The target was a bacterial glyoxalase/bleomycin resistance protein/dioxygenase.

Target sequence: MKISAVTIVTKRMVTAVRFYQQVGFELHRGGENARFSTFRVGDHHLNLRLADADEPAASSTLIIFAVDDVDETYRLLVERGLQPEFAPRDAVWGERYFHIRDPDGHPISFAEPLQ

Starting antibody Fv, numbered sequentially along each chain: VH: EVQLVESGGGLVQPGGSLRLSCAASGFTIKKYAMNWVRQAPGKGLEWVGEILAEVNDDTTHYAESVKGRFTISRDDSKNSLYLQMNSLKTEDTAVYYCARRPNPFRKSPDPLARMDPWGQGTTVTVSS VL: DIVMTQTPLSLSVTPGQPASISCKSSQSFEMPEALKLINWVLQKPGQSPQRLIYEVSKRDSGVPDRFSGSGSGTDFTLKISRVEAEDVGVYYCMQTFSLTTFGQGTKLEIK

The predicted pose of the binder on its target:
Amino acid sequence: MKISAVTIVTKRMVTAVRFYQQVGFELHRGGENARFSTFRVGDHHLNLRLADADEPAASSTLIIFAVDDVDETYRLLVERGLQPEFAPRDAVWGERYFHIRDPDGHPISFAEPLQ
Amino acid sequence: EVQLVESGGGLVQPGGSLRLSCAASGFTIKKYAMNWVRQAPGKGLEWVGEILAEVNDDTTHYAESVKGRFTISRDDSKNSLYLQMNSLKTEDTAVYYCARRPNPFRKSPDPLARMDPWGQGTTVTVSS
Amino acid sequence: DIVMTQTPLSLSVTPGQPASISCKSSQSFEMPEALKLINWVLQKPGQSPQRLIYEVSKRDSGVPDRFSGSGSGTDFTLKISRVEAEDVGVYYCMQTFSLTTFGQGTKLEIK
């Protein structure tokens, strides 16, 4: 058993697609006009689905993306105009990480092992 | 009972304007994405555009053939959908339907949320 | 835009015989969530369109079980196991995955 994909609910597909493209993910299916979009992230998918009237605005679930160089990732996202919640820091569990929120307020983490 | 009733069609000259209305009953229009679809005489169905639900900030999308000439709006207090058509062309001649787009991702067991109701249509004729 | 291509565009069927309508999309629908956005619509003579099949294969309320839908990827099929006189009309496949597009329509007539 393995995780195949994660689906994030968004109120606005245009802003969500643009955000994850600025993060550097490759749009595989869908796009700004779609009700459902799929990004390739390594061997897995990150999906976006358009919210309906009865759905909550944001999730408390944290999605963690492993990166080769978290400090470089941070610098690139800031340069592209994104606003991480804090600069990369070391965690007691052995990772260096930072967080960002997507346009709907979903928390996203980028992390690299300290070893 | 869910109903959609279109009105406002008629004969208009090329370059003219017309405003179509769609009155909704039996459901709250702002909670759903709403569509305009047209059918030219003897032709198939063609999507014209949509207005998304209030949760999606009333975002609108249009077919390329009408972009810049047609505008979709919604009046929540009247539970009504509108199509403003400007710079009309003869190829805009059609029967115009409004339709509610069902939400297949809805988790509620409400059977009305999974319906795909269409109106009866209103005819627009653009002729010189 | 996603193009939906139907074949055949016209079908003349003896009552009691089967009918099959093909719909091919210009983009693949692989994910289960995307398949929820594939529908079949029937427009009977003189009537407004009405949904027949939703989520590829699910019959709408009141639709006889002689209608069945199937497909995935780019290829979708509507089948009528035994055509009846009331089945005449124009059948459209449609997608609402990215905007909305319809197939060209397949006119079903009785021989």
């Amino acid at each position: 058993m393995k995780i195949s994909a994660v689906t994030i609910v968004t109120k606005r597909m245009v802003t969500a697609v643009r955000f994850y493209q600025q993060v550097g993910f490759e749009l595989h299916r869908g796009g700004e006009n779609a009700r459902f979009s799929t990004f390739r992230v390594g061997d897995h998918h990150l999906n976006l689905r358009l919210a309906d009237a009865d759905e909550p605005a944001a999730s408390s679930t944290l999605i963690i993306f492993a990166v080769d160089d978290v400090d470089e990732t941070y610098r690139l996202l800031v340069e592209r105009g994104l606003q991480p919640e804090f600069a990369p820091r070391d965690a007691v569990w052995g990772e260096r990480y930072f967080h960002i929120r997507d346009p709907d307020g979903h928390p996203i983490s980028f992390a690299e092992p300290l070893q | 009972e869910v109903q959609l009733v279109e009105s406002g069609g008629g004969l208009v000259q090329p370059g003219g304007s017309l405003r179509l209305s769609c009155a909704a009953s039996g459901f709250t229009i702002k909670k759903y994405a709403m569509n305009w679809v047209r059918q030219a005489p003897g032709k198939g169905l063609e999507w014209v555009g949509e207005i998304l639900a209030e949760v999606n900030d009333d975002t609108t999308h249009y077919a390329e053939s009408v972009k810049g000439r047609f505008t979709i709006s919604r009046d929540d207090s009247k539970n009504s959908l509108y199509l403003q058509m400007n710079s009309l062309k003869t190829e805009d001649t059609a029967v115009y339907y409004c339709a509610r787009r069902p939400n297949p991702f809805r988790k509620s067991p409400d059977p009305l949320a999974r319906m795909d109701p269409w109106g009866q249509g209103t005819t627009v004729t653009v002729s010189s | 835009d996603i193009v939906m291509t139907q074949t055949p565009l016209s079908l003349s069927v003896t009552p009691g015989q089967p009918a099959s309508i093909s719909c091919k999309s210009s983009q693949s629908f692989e994910m289960p969530e995307a398949l929820k956005l594939i529908n079949w619509v029937l427009q009977k003579p003189g009537q407004s369109p009405q949904r027949l099949i939703y989520e590829v294969s699910k019959r709408d309320s009141g639709v006889p079980d002689r209608f069945s839908g199937s497909g995935s990827g780019t290829d979708f099929t509507l089948k009528i196991s035994r055509v009846e006189a009331e089945d005449v009309g124009v059948y459209y496949c449609m997608q609402t995955f990215s905007l909305t597009t319809f197939g060209q329509g397949t006119k079903l007539e009785i021989k």

All structures and effects on binding described here were computed by a predictive model, and none was measured.

The first mutant combined heavy D57→Y with light E30→L, and I read the prediction as a loss for binding. Heavy D57 had rested against target R12, and light E30 had formed a salt bridge with target R29. Each swap took an acid away from an arginine, a plausible cost, although the mutant could not be placed reliably on the target. The starting design remained the parent sequence.

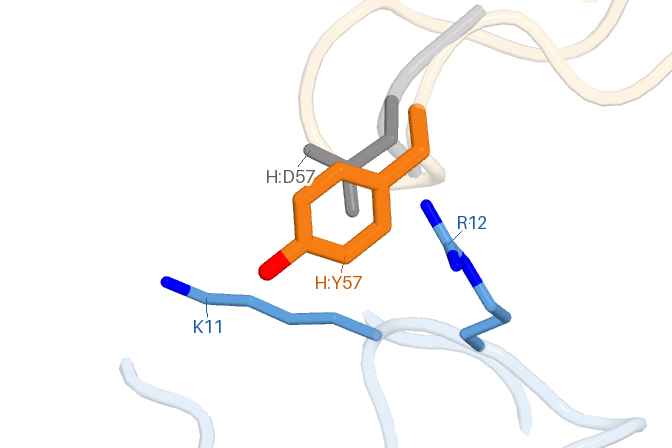
Heavy D57→Y beside target K11 and R12, with the old side chain in gray, the new one in orange and the target residues in blue. Dashes in these pictures mark polar contacts in a single prediction; the text goes by what most predictions agree on, which may be fewer bonds.

Heavy N56→S with heavy R101→K lowered predicted affinity sharply and was discarded. Heavy N56 had hydrogen-bonded to the backbone of target K11 and A51 while touching L50, and serine may have been too short to do the same. Heavy R101 had lain against target R35, a meeting of like charges that lysine would not relieve. No dependable structure emerged to test either idea.

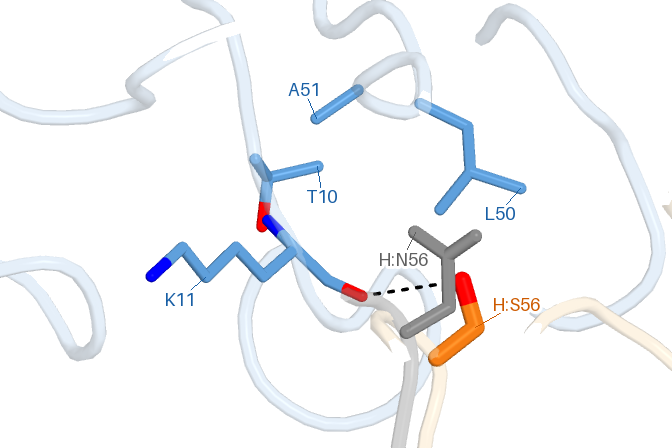
Heavy N56→S with target T10, K11, L50 and A51.

In silico, heavy F105→D with light E30→Y reduced affinity for the target. The heavy F105 ring had lain against target R49, whereas aspartate found no lasting partner, and light Y30 only grazed target R29 where there had been a salt bridge. Nearby, heavy R106 moved its salt bridge from target D54 to D52, and heavy N103 lost its packing against D52. Either swap could have been responsible, and neither was kept.

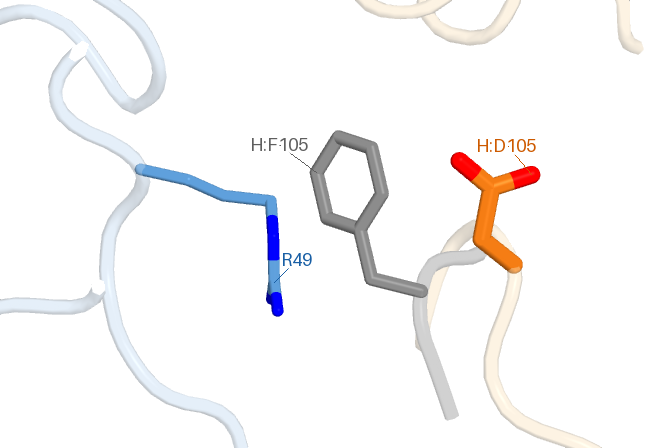
Heavy F105→D beside target R49.

As I read the prediction, heavy R106→S with light T96→Q was a non-event for binding. Heavy R106 gave up its salt bridge to target D54, the serine only skimming target D52, and the hydrogen bond from light T96 to target R35 dwindled to a marginal contact. Both interactions therefore seemed dispensable, but without a gain the parent sequence stood.

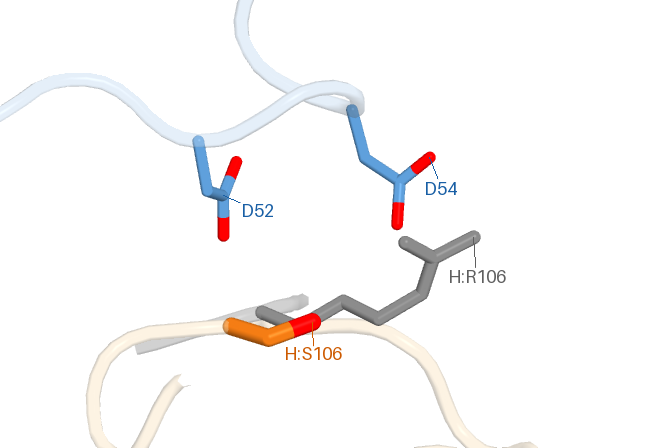
Heavy R106→S near target D52 and D54.

The modelled effect of heavy V55→E with light E33→D was a large drop in affinity. Heavy V55 had nestled among target K11, D52 and A53, and light E33 had leaned on target F36. Glutamate beside target D52 may have been repelled, while the shorter aspartate may have fallen short of F36. The mutant's placement was too uncertain to confirm this, and it was set aside.

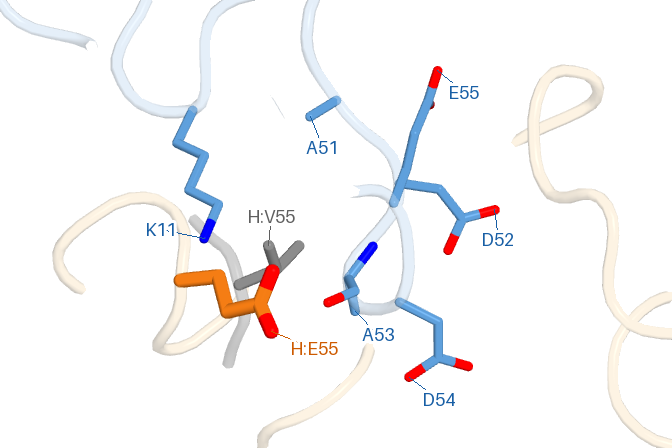
Heavy V55→E with target K11 and the stretch from A51 to E55.

In silico, heavy V55→K with heavy R101→Q greatly lowered affinity, so the parent sequence was retained. Glutamine removed the positive charge facing target R35, yet no credible complex resulted. Both charges had now fared badly in place of heavy V55, suggesting that the niche by target D52 and A53 preferred a compact, nonpolar residue, though neither swap was tested alone.

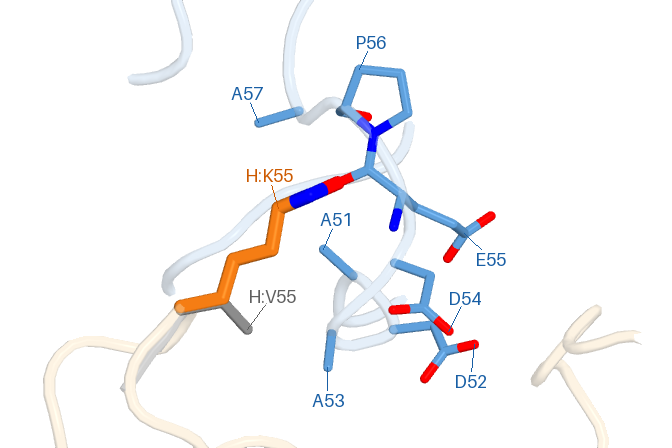
Heavy V55→K along target residues A51 to A57.

I took light S28→W with light F97→Q to be neutral for predicted binding. Light S28 had scarcely reached target R29, whereas tryptophan hydrogen-bonded to it through its own backbone. Light Q97 lost the ring's contact with target G30 but kept the backbone-to-backbone bond with R35, still touched F36 and added a hydrogen bond to the F36 backbone. The new polar contacts may have offset the missing ring. Neither swap was carried forward.

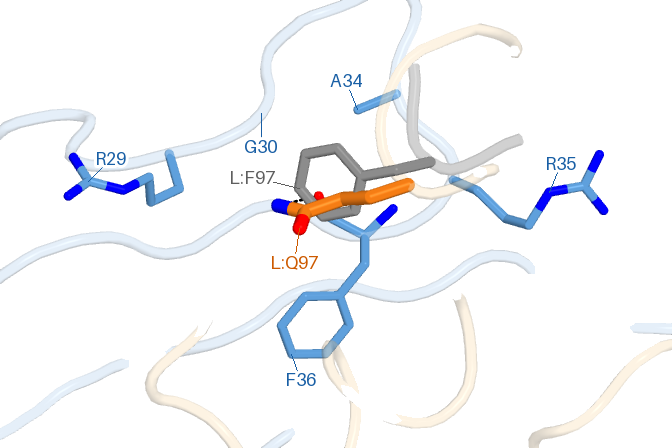
Light F97→Q among target R29, G30, A34, R35 and F36.

Heavy N56→W with light S98→Y cut computed affinity severely and was rejected. Bulky rings replaced two small residues, one bonded to the backbone of target K11 and A51 and the other seated against target A34. Lost hydrogen bonds would fit both serine and tryptophan at heavy position 56, and crowding may have added to the cost, but the new contacts could not be established.

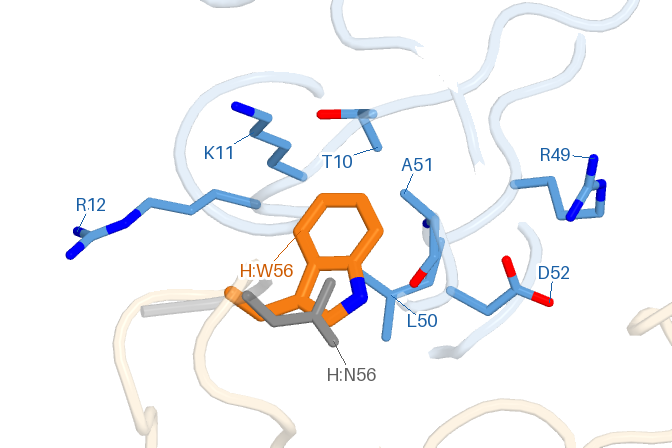
Heavy N56→W, laid onto the pose of the parent sequence, with target T10 to R12 and R49 to D52.

In silico, light E30→R with light F97→L weakened binding. Arginine put a like charge where the salt bridge to target R29 had been and made no persistent contact. Leucine preserved the backbone bond to target R35 and the packing against F36, but no longer reached G30. New contacts of heavy R106 with target D52, light M31 with target H45 and light E33 with target T7 evidently did not compensate, and the parent sequence was unchanged.

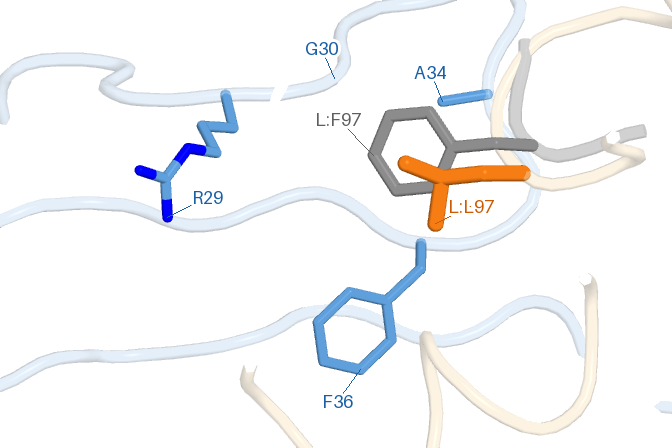
Light F97→L with target R29, G30, A34 and F36.

By my reading, light S98→G with light L99→Y was a major predicted loss for binding. Light S98 had touched target A34, and light L99 had lain against target N33, joined to it backbone to backbone. A flexible glycine next to a larger ring may have disturbed that close fit. No trustworthy arrangement of the complex was obtained, and the mutant was dropped.

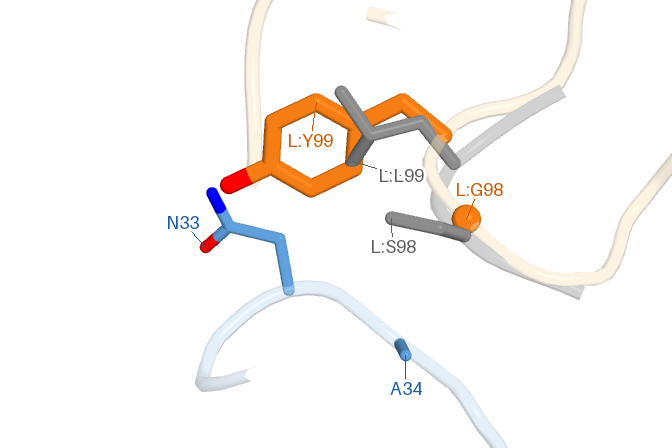
Light S98→G and L99→Y beside target N33 and A34.

Heavy F105→L with light E30→K lowered the expected affinity and was not adopted. Leucine lost the packing against target R49 and only brushed R35 and D52, while heavy R106 took over from heavy N103 in packing against D52. Light K30 engaged nothing steadily. Every mutant lacking the acid at light position 30 had now done worse, which pointed to the salt bridge with target R29 without isolating it.

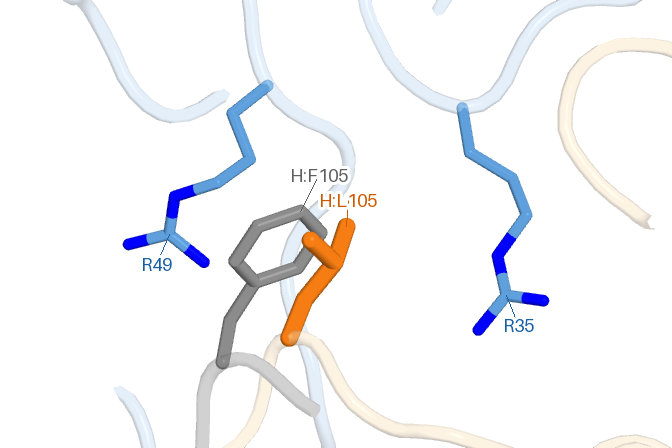
Heavy F105→L near target R35 and R49.

In silico, heavy L52→M with light F97→L reduced affinity, leaving the parent sequence in place. Heavy L52 had made only glancing contact with target L50, whereas light F97 had covered target G30 and F36. Leucine offers neither the breadth of the ring nor the hydrogen bonding of glutamine, which might explain its showing, but the binding mode was unresolved and methionine could also have contributed.

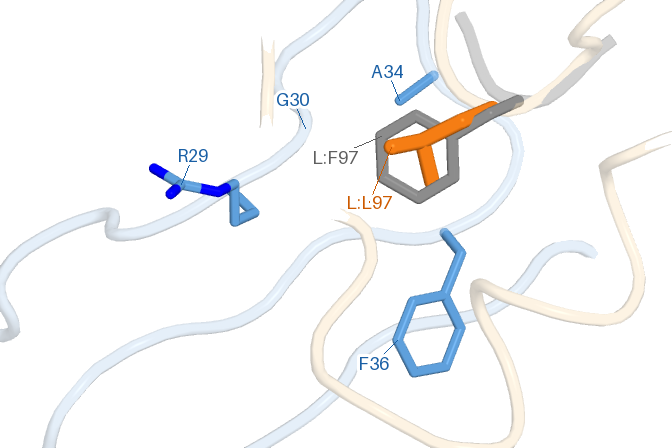
Light F97→L amid target R29, G30, A34 and F36.

I read heavy K31→F with heavy N56→Y as a large loss for modelled binding. Heavy K31 had rested on target A53, and tyrosine removed the amide that bonded to the backbone of target K11 and A51. The mutant had no convincing placement and was discarded. Small and large replacements of heavy N56 had all accompanied steep declines, suggesting that the precise geometry of asparagine mattered.

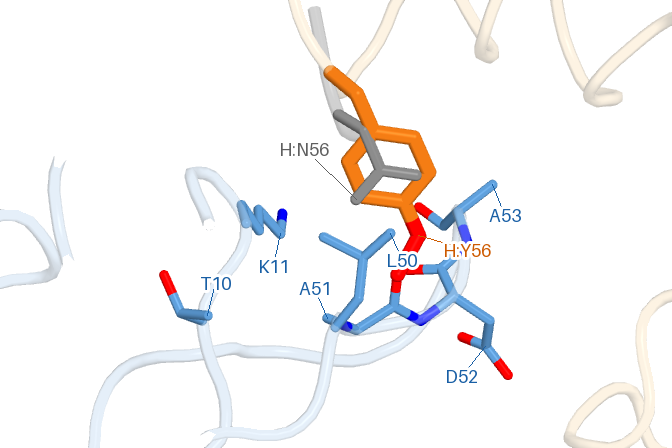
Heavy N56→Y with target T10, K11 and L50 to A53.

Heavy R101→E with light E30→D raised predicted affinity. Glutamate turned the like-charge encounter with target R35 into a salt bridge, which neither lysine nor glutamine could have done. Light D30, though shorter than before, kept the salt bridge to target R29, and neighbouring light M31 gained contact with target T38. The charge reversal was a chemically appealing explanation, but the contributions of the swaps could not be separated. Both entered the new parent sequence.

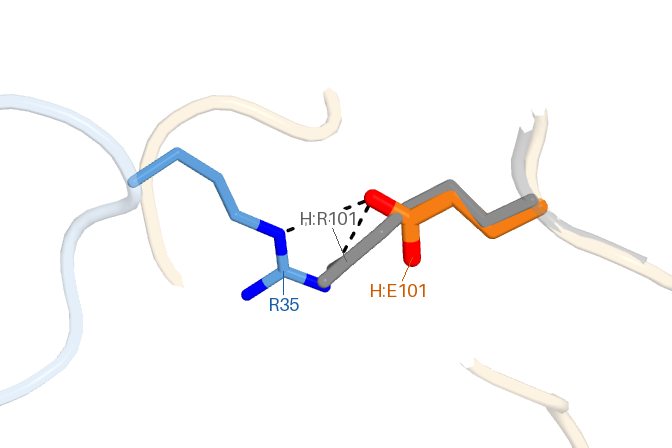
Heavy R101→E beside target R35.

In silico, light A34→I with light L37→F raised affinity over that new parent sequence. Light A34 had made no stable contact, whereas the larger isoleucine reached target R29 and F36. Light F37 lay against target R35 as leucine had, now offering an aromatic face of the kind that suits arginine. Fuller packing probably outweighed the loss of packing between heavy N103 and target D52, and both swaps were kept.

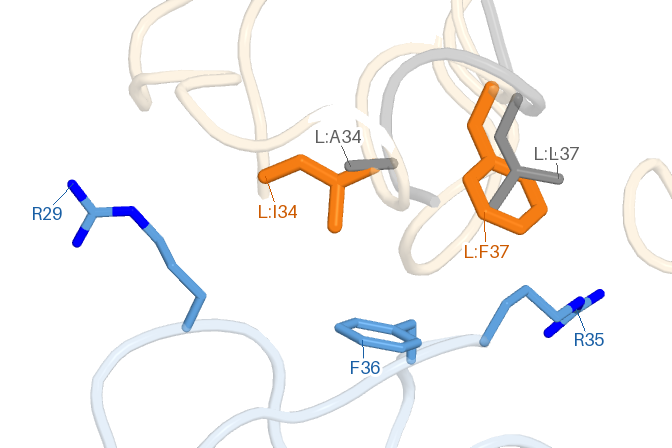
Light A34→I and L37→F with target R29, R35 and F36.

The best design overall carried heavy R101→E and light E30→D, A34→I and L37→F. It had a confidently modelled interface and was predicted to bind far better than the starting antibody.

Final sequence: VH: EVQLVESGGGLVQPGGSLRLSCAASGFTIKKYAMNWVRQAPGKGLEWVGEILAEVNDDTTHYAESVKGRFTISRDDSKNSLYLQMNSLKTEDTAVYYCAREPNPFRKSPDPLARMDPWGQGTTVTVSS VL: DIVMTQTPLSLSVTPGQPASISCKSSQSFDMPEILKFINWVLQKPGQSPQRLIYEVSKRDSGVPDRFSGSGSGTDFTLKISRVEAEDVGVYYCMQTFSLTTFGQGTKLEIK

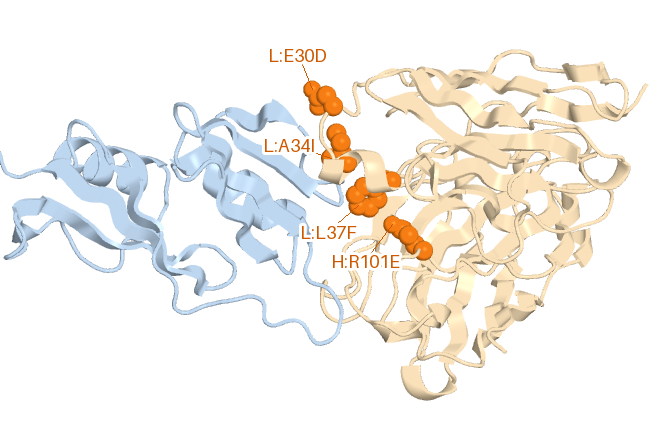
The final complex, with the target in pale blue, the binder in pale orange and the side chains that differ from the start as orange spheres.

Taken together, the predictions favored a binder that met target R29 and R35 with acids and surrounded them, along with target F36, with nonpolar bulk. In the final model, heavy E101 and E50 formed salt bridges with target R35 while light F37 lay against it. Light D30 paired with target R29, and light I34 touched both R29 and F36. The predictions also favored keeping asparagine at heavy 56 for its bonds to the target backbone, a compact nonpolar residue at heavy 55, and an aromatic ring at heavy 105 against target R49. Light F97, S98 and L99 were best left lining target N33 to F36, although glutamine was tolerated at light 97 alongside light W28.

The changes to avoid were loss of the acid at light 30, either charge at heavy 55, replacement of heavy N56 or F105, leucine at light 97, and glycine or tyrosine in the light 98–99 segment. Heavy R106 and light T96 appeared more forgiving. Because every mutant carried a pair of swaps, each of these positional preferences remained an inference.